Researcher: The target is an isoprenylcysteine carboxyl methyltransferase from Micrococcales, possibly just one domain of it. The site is a largely nonpolar stretch of helix and loop, flanked by arginines. The starting design is a 63-residue minibinder with two helices.

Target: MRAGQVHPLVAGAAWLWRNAPVPPGQAIGIVVGVLLDRVRPLPMPGPRALHRIAGTAMLAGGVGLISWAFAERRRHTAGAFDLERPESLVTTGPYAFSRHPMYVGVWLVHLGVGVLRGSGWVAVTFPVATLAEHGGVLGEERGLARAFGDEFDRYRERVPRYVGWPGWRMPRATS

Starting design: LREFLRSVAEALVDESISELRRVARAAGDPDSDPSPRRLFRQASFSLLVLVLSTDFLIDLDDD

Modelled complex:
Amino acid sequence: MRAGQVHPLVAGAAWLWRNAPVPPGQAIGIVVGVLLDRVRPLPMPGPRALHRIAGTAMLAGGVGLISWAFAERRRHTAGAFDLERPESLVTTGPYAFSRHPMYVGVWLVHLGVGVLRGSGWVAVTFPVATLAEHGGVLGEERGLARAFGDEFDRYRERVPRYVGWPGWRMPRATS
Amino acid sequence: LREFLRSVAEALVDESISELRRVARAAGDPDSDPSPRRLFRQASFSLLVLVLSTDFLIDLDDD
């Protein structure tokens, strides 16, 4: 590339690379799972066609969920001044079904890679990575509670942390 | 299609190595702009891309 010129697509791709919403624990878990499968294969039961179809569907679903959550946050970040203060909380789109849809999307990516490879190691790497990051998720929620107070408390009571039915924590007794 | 996917995977290997070198240099600089937490996230993602791309290339060569 000539000095002083950067193609807009290259600049955008570099930004996405450096800001990818993949938690380190899940990334490392996937890496470890792939390397373990290369060194000491642990085949997943079932036909390889099923592994390829299901794994691809999980990857596509995970990337789609991450993309949807990212787009929803960008929409609210570019909005009114309130989005730059502690008063703004994103609760729409995928956030209506999960308080942490990007984490769930990355879960699908981790599981999808394991299934696509037909690797039984995902049965170990995925739970370990997810448990290792759960404390960080709780910390994020404590920060949101501190920043948004009752607004976050009402959101927490309506929407599950990870996955669930809309409104599954209804009815409310106090808040 | 196979040659295109190989080219993409090779480019991803090159870029992930380049990003890992950048992160390593930044981590060794006490005045680094990106925080250690952010650098760790970027390193882990770049390592993920490197491993997946290399794994894909190995599978292409085996077939």
């Amino acid at each position: 590339m000539r000095a002083g010129q950067v193609h807009p697509l290259v600049a955008g791709a570099a930004w996405l690379w450096r800001n990818a919403p993949v938690p380190p624990g899940q990334a490392i878990g996937i890496v470890v799972g792939v390397l373990l499968d290369r060194v000491r294969p642990l085949p997943m039961p079932g036909p390889r066609a099923l592994h390829r179809i299901a794994g691809t569907a999980m990857l596509a679903g995970g990337v789609g969920l991450i993309s949807w959550a990212f787009a929803e946050r960008r929409r609210h970040t570019a909005g009114a001044f309130d989005l730059e203060r502690p008063e703004s909380l994103v609760t729409t789109g995928p956030y209506a079904f999960s308080r942490h849809p990007m984490y769930v999307g990355v879960w699908l990516v981790h599981l999808g890679v394991g299934v696509l490879r037909g690797s039984g190691w995902v049965a170990v790497t995925f739970p370990v990575a997810t448990l290792a990051e759960h404390g960080g998720v709780l910390g994020e929620e404590r920060g949101l509670a501190r920043a948004f107070g009752d607004e976050f408390d009402r959101y927490r009571e309506r929407v599950p942390r990870y996955v669930g039915w809309p409104g599954w924590r209804m009815p409310r007794a106090t808040s | 299609l196979r040659e295109f996917l190989r080219s993409v995977a090779e480019a991803l290997v090159d870029e992930s190595i380049s990003e890992l070198r950048r992160v390593a240099r930044a981590a060794g600089d006490p005045d680094s702009d990106p925080s250690p937490r952010r650098l760790f996230r970027q390193a882990s993602f770049s390592l993920l891309v490197l491993v997946l791309s290399t794994d894909f290339l190995i599978d292409l060569d085996d077939d």

How do they meet?

Modeller: Every structure and outcome here is a computed prediction, and none is an assay measurement. The binder's first helix lies against target W17 and R18. Its second runs from there across target P24, V31 and V34 to R38.

Researcher: What happens when the binder changes F to I at position 45 and S to F at 46?

Modeller: The variant is a far poorer predicted binder. In the second helix, F45 nestles against target W17, A20 and V22, while S46 hydrogen-bonds to W17. Phenylalanine cannot replace that hydroxyl, and isoleucine is smaller than the ring it displaces. Either could matter, but the variant has no reliable placement.

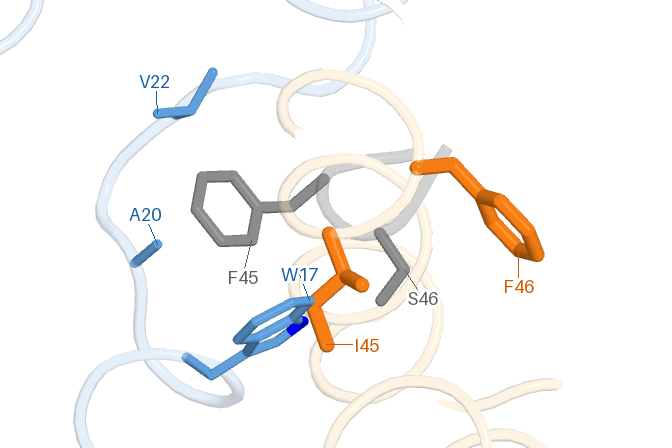
F to I at 45 and S to F at 46, overlaid on the earlier pose near W17, A20 and V22, with old side chains gray, new ones orange and target residues blue. Here and below, any dashes link polar atoms that lie close in one sampled model; the description keeps to bonds found in a majority of the models.

Researcher: And F to V at both 40 and 45?

Modeller: That is computed to be strongly unfavorable. Position 40 keeps target P24 but loses I28, and position 45 keeps W17 and V22 but loses A20. The first helix gains contacts with target V10 and A14, which evidently do not compensate.

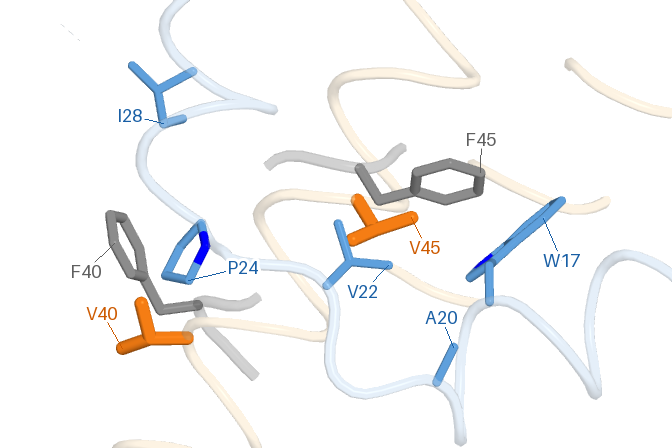
F to V at 40 and 45, with target W17, A20, V22, P24 and I28.

Researcher: What about S to L at 44 with L to E at 48?

Modeller: A much poorer predicted binder results, with no dependable pose. Binder S44 sits against target P24, and L48 against A27, I30 and V31. Placing a charge on that greasy patch is plausibly costly, though the bulkier leucine at 44 may contribute.

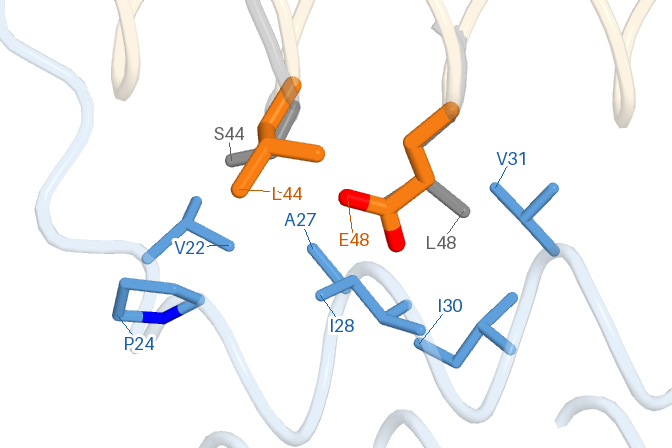
S to L at 44 and L to E at 48, with target P24, A27, I30 and V31.

Researcher: Suppose D goes to M at 55 and D to E at 62?

Modeller: The pair is computed to be very unfavorable. Binder D55 forms salt bridges with target R38 and R117. Methionine still touches V34 and R38 but cannot pair with their neighbouring positive charges, a likely cause. Binder E62, previously without a partner, only grazes R38.

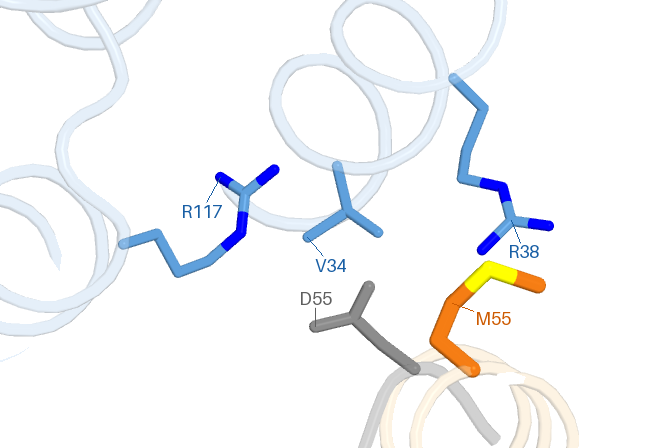
D to M at 55, with target V34, R38 and R117.

Researcher: How does F to L at 45 fare with D to T at 55?

Modeller: It is a far poorer predicted binder. The ring beside target W17 and the acid facing R38 and R117 disappear together. With the variant's position uncertain, neither loss can be singled out.

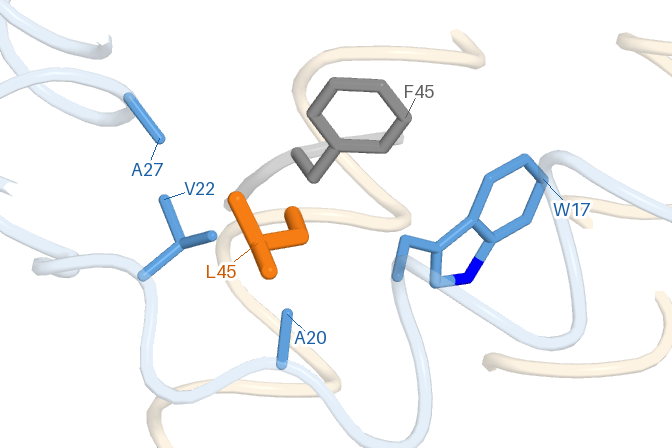
F to L at 45, with target W17, A20 and V22.

Researcher: And R to L at 41 with D to Q at 62?

Modeller: These changes are computed to be highly unfavorable, and no trustworthy pose emerges. Binder R41 rests against target P24, while D62 has no lasting partner. Leucine lacks arginine's reach and polar tip, but those contacts do not explain so large a drop.

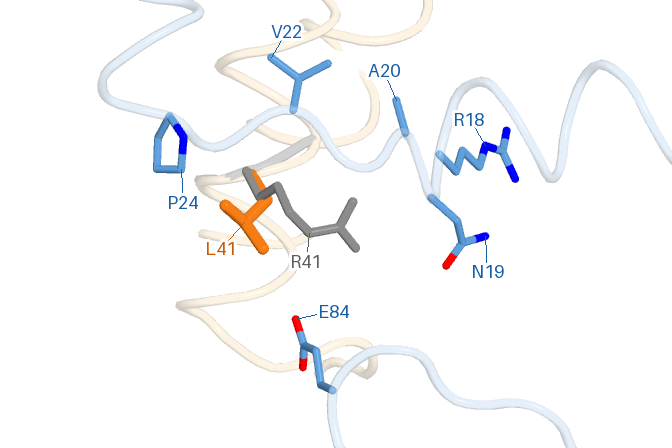
R to L at 41, with target R18, A20, P24 and E84.

Researcher: What does S to R at 44 do alongside D to N at 59?

Modeller: It gives a much poorer predicted binder. Binder R44 hydrogen-bonds to the target's V22 backbone and touches P23, P24 and A27. However, the salt bridge from 59 to target R38 becomes a hydrogen bond, and binder F40 and L47 lose their contacts. The larger side chain may unsettle the helix, or the missing charge may matter.

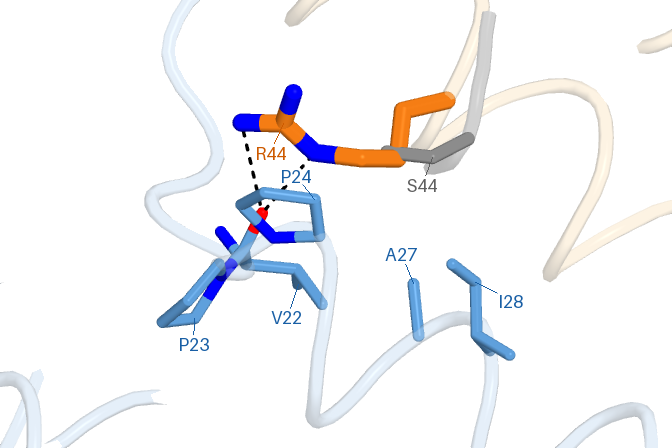
S to R at 44, with target V22, P23, P24 and A27.

Researcher: Take L to I at 12 and F to R at 45.

Modeller: That combination is computed to be sharply unfavorable. Both original residues lean on target W17, one from each helix. The variant cannot be placed with confidence, perhaps because a charged arginine suits the nonpolar niche at 45 badly.

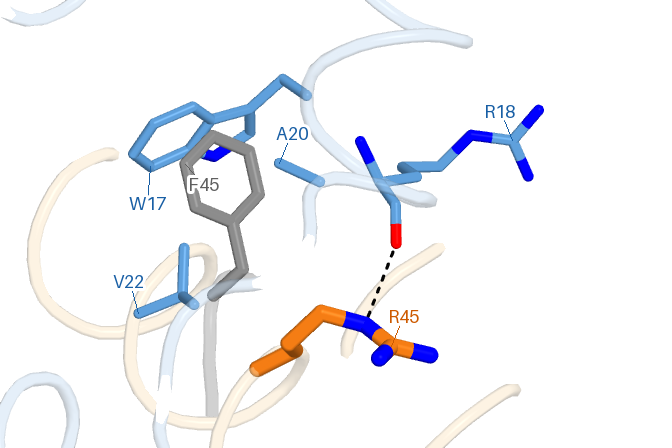
F to R at 45, with target W17, R18, A20 and V22.

Researcher: What about E to D at 19 and R to W at 22, in the first helix?

Modeller: The variant is a far poorer predicted binder. The shorter acid keeps the salt bridge to target R18 but no longer nestles against it. Tryptophan removes a like-charge pairing with R18, yet hardly reaches it. Binder Q42 also shifts its hydrogen bond from the R18 backbone to that of W17. Retaining the charge pair appears insufficient.

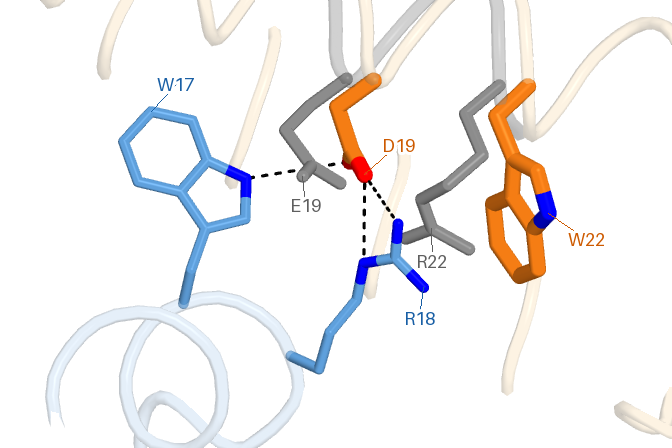
E to D at 19 and R to W at 22, with target W17 and R18.

Researcher: And E to Y at 15 with L to V at 52?

Modeller: This is computed to be about neutral, so the starting design remains the running best. Tyrosine touches target W17 as glutamate does, and position 52 gives up only faint contacts with I30, V34 and V113. Both positions seem to allow some latitude.

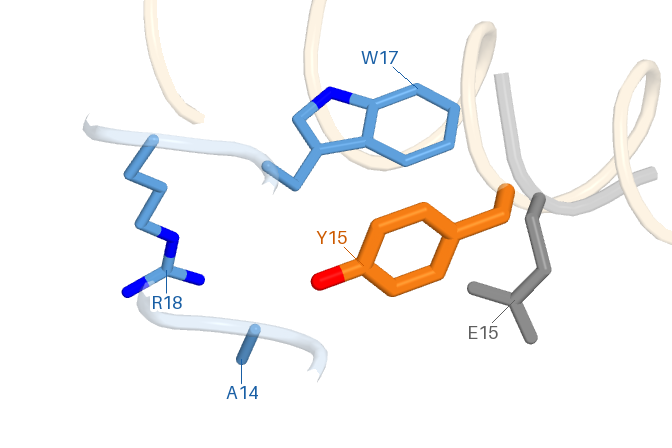
E to Y at 15, with target A14, W17 and R18.

Researcher: How about E to D at 19 with R to S at 22?

Modeller: That makes a much poorer predicted binder. Here D19 loses its salt bridge to target R18 and merely brushes W17, S22 reaches nothing, and Q42 loses its bond to the R18 backbone. Shorter side chains seem to loosen the hold on R18.

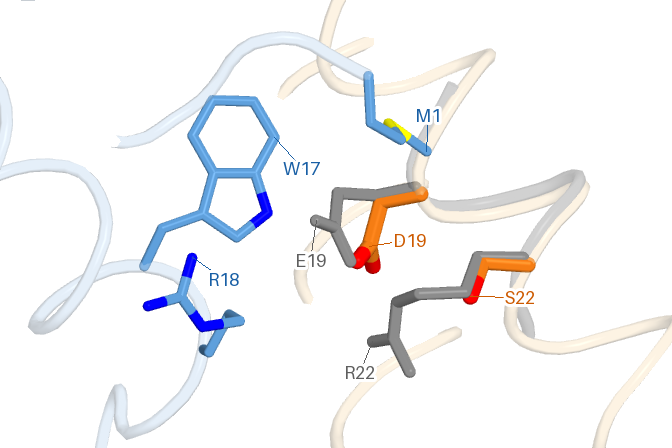
E to D at 19 and R to S at 22, with target W17 and R18.

Researcher: What comes of F to R at 40 and D to N at 62?

Modeller: They are computed to be favorable, and this variant becomes the running best. Arginine only skims target P24 and leaves I28, which binder S44 now touches. Position 62 still has no partner. The contacts do not explain the gain, but they suggest the ring at 40 is dispensable.

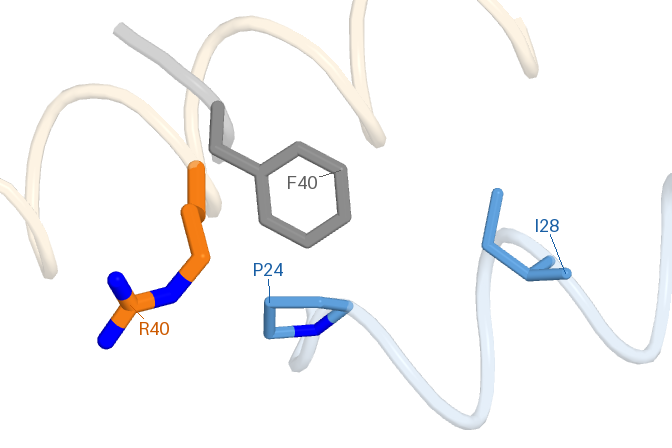
F to R at 40, with target P24 and I28.

Researcher: On that background, what about L to S at 1 and S to T at 35?

Modeller: The variant is a better predicted binder, and both changes carry forward into the running best. These loop positions have no persistent target contact before or after, so the interface offers no explanation.

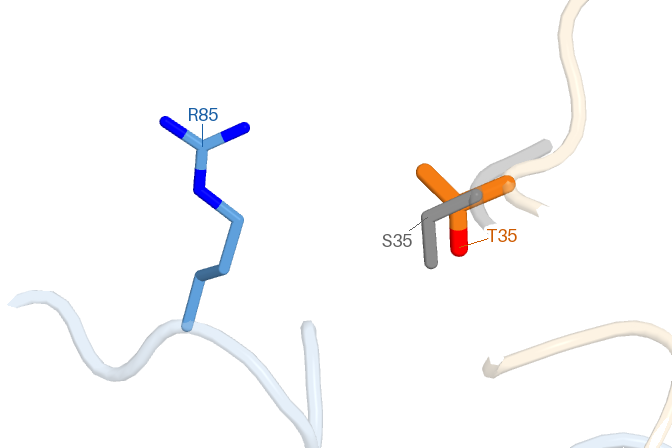
S to T at 35, with target R85.

Researcher: And G to R at 28 with T to I at 54?

Modeller: It is an essentially equal predicted binder, and neither change is kept. The positions lie in the first and second helices respectively, and neither engages the target with its old or new residue.

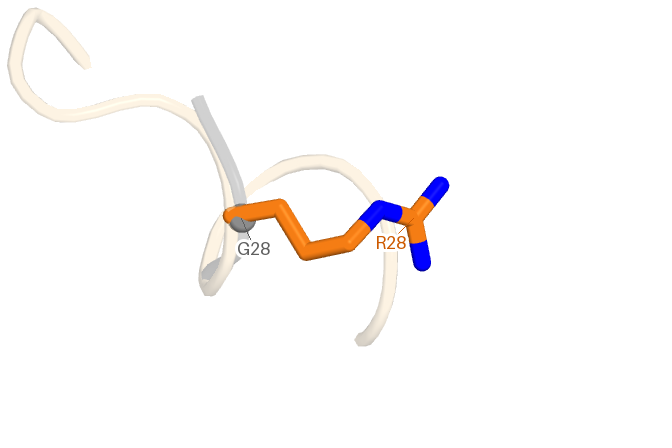
G to R at 28, with no target residue close enough to draw.

Researcher: What happens with E to K at 19 and F to I at 45?

Modeller: Those are computed to be strongly unfavorable against the running best. Lysine keeps target W17 but loses the R18 salt bridge, as expected from reversing the charge. Binder R22 and Q42 lose their R18 contacts too, and isoleucine reaches W17 and A20 but misses V22.

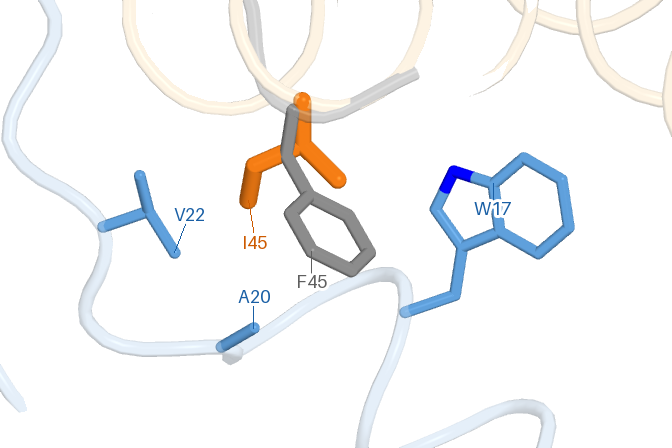
F to I at 45, with target W17, A20 and V22.

Researcher: And L to M at 12 with E to M at 19?

Modeller: The result is a far poorer predicted binder. Binder M12 scarcely meets target W17, while M19 touches it but cannot form the R18 salt bridge. Binder R41, which in the running best bonds to the R18 backbone and touches L83, loses both contacts. The grip around W17 and R18 appears to slacken.

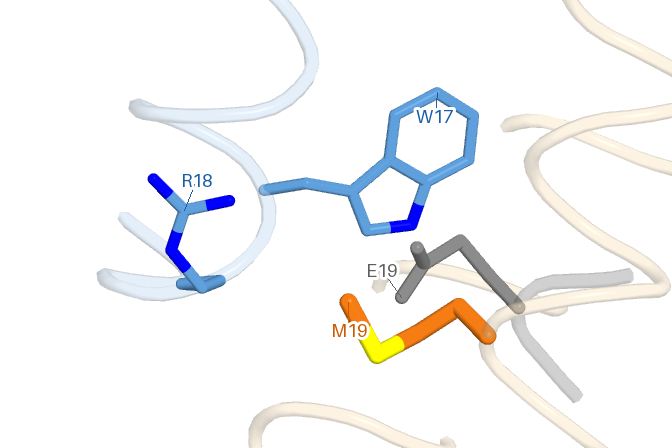
E to M at 19, with target W17 and R18.

Researcher: Which design is best overall?

Modeller: The one carrying L to S at 1, S to T at 35, F to R at 40 and D to N at 62. It is a far better predicted binder than the start, with a confidently modelled interface. Binder R38 now pairs with target D82, and binder R41 with target E84.

Final design: SREFLRSVAEALVDESISELRRVARAAGDPDSDPTPRRLRRQASFSLLVLVLSTDFLIDLDND

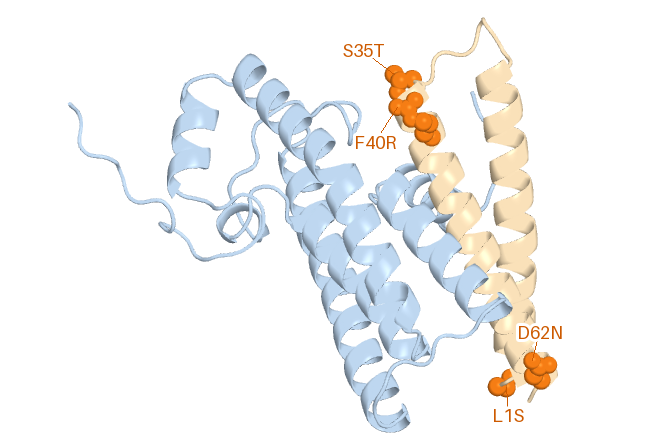
The final complex, with the target pale blue, the binder pale orange and the changed side chains as orange spheres.

Researcher: So what does this target want from a binder?

Modeller: The predictions favor enclosing target W17 with binder L12, V49 and an aromatic F45, plus a hydrogen bond from S46. They favor a full-length glutamate at 19 for target R18, whose backbone takes bonds from binder R41 and Q42. Along the second helix, they favor a small residue at 44, nonpolar L47, L48 and V51 around target V31, and acids at 55 and 59 facing the target's arginines.

The things to avoid are replacing the ring at 45, putting charge at 48, shortening or removing the acid at 19, and neutralizing 55 or 59. Every variant combines two changes, so these preferences for individual positions remain inferences.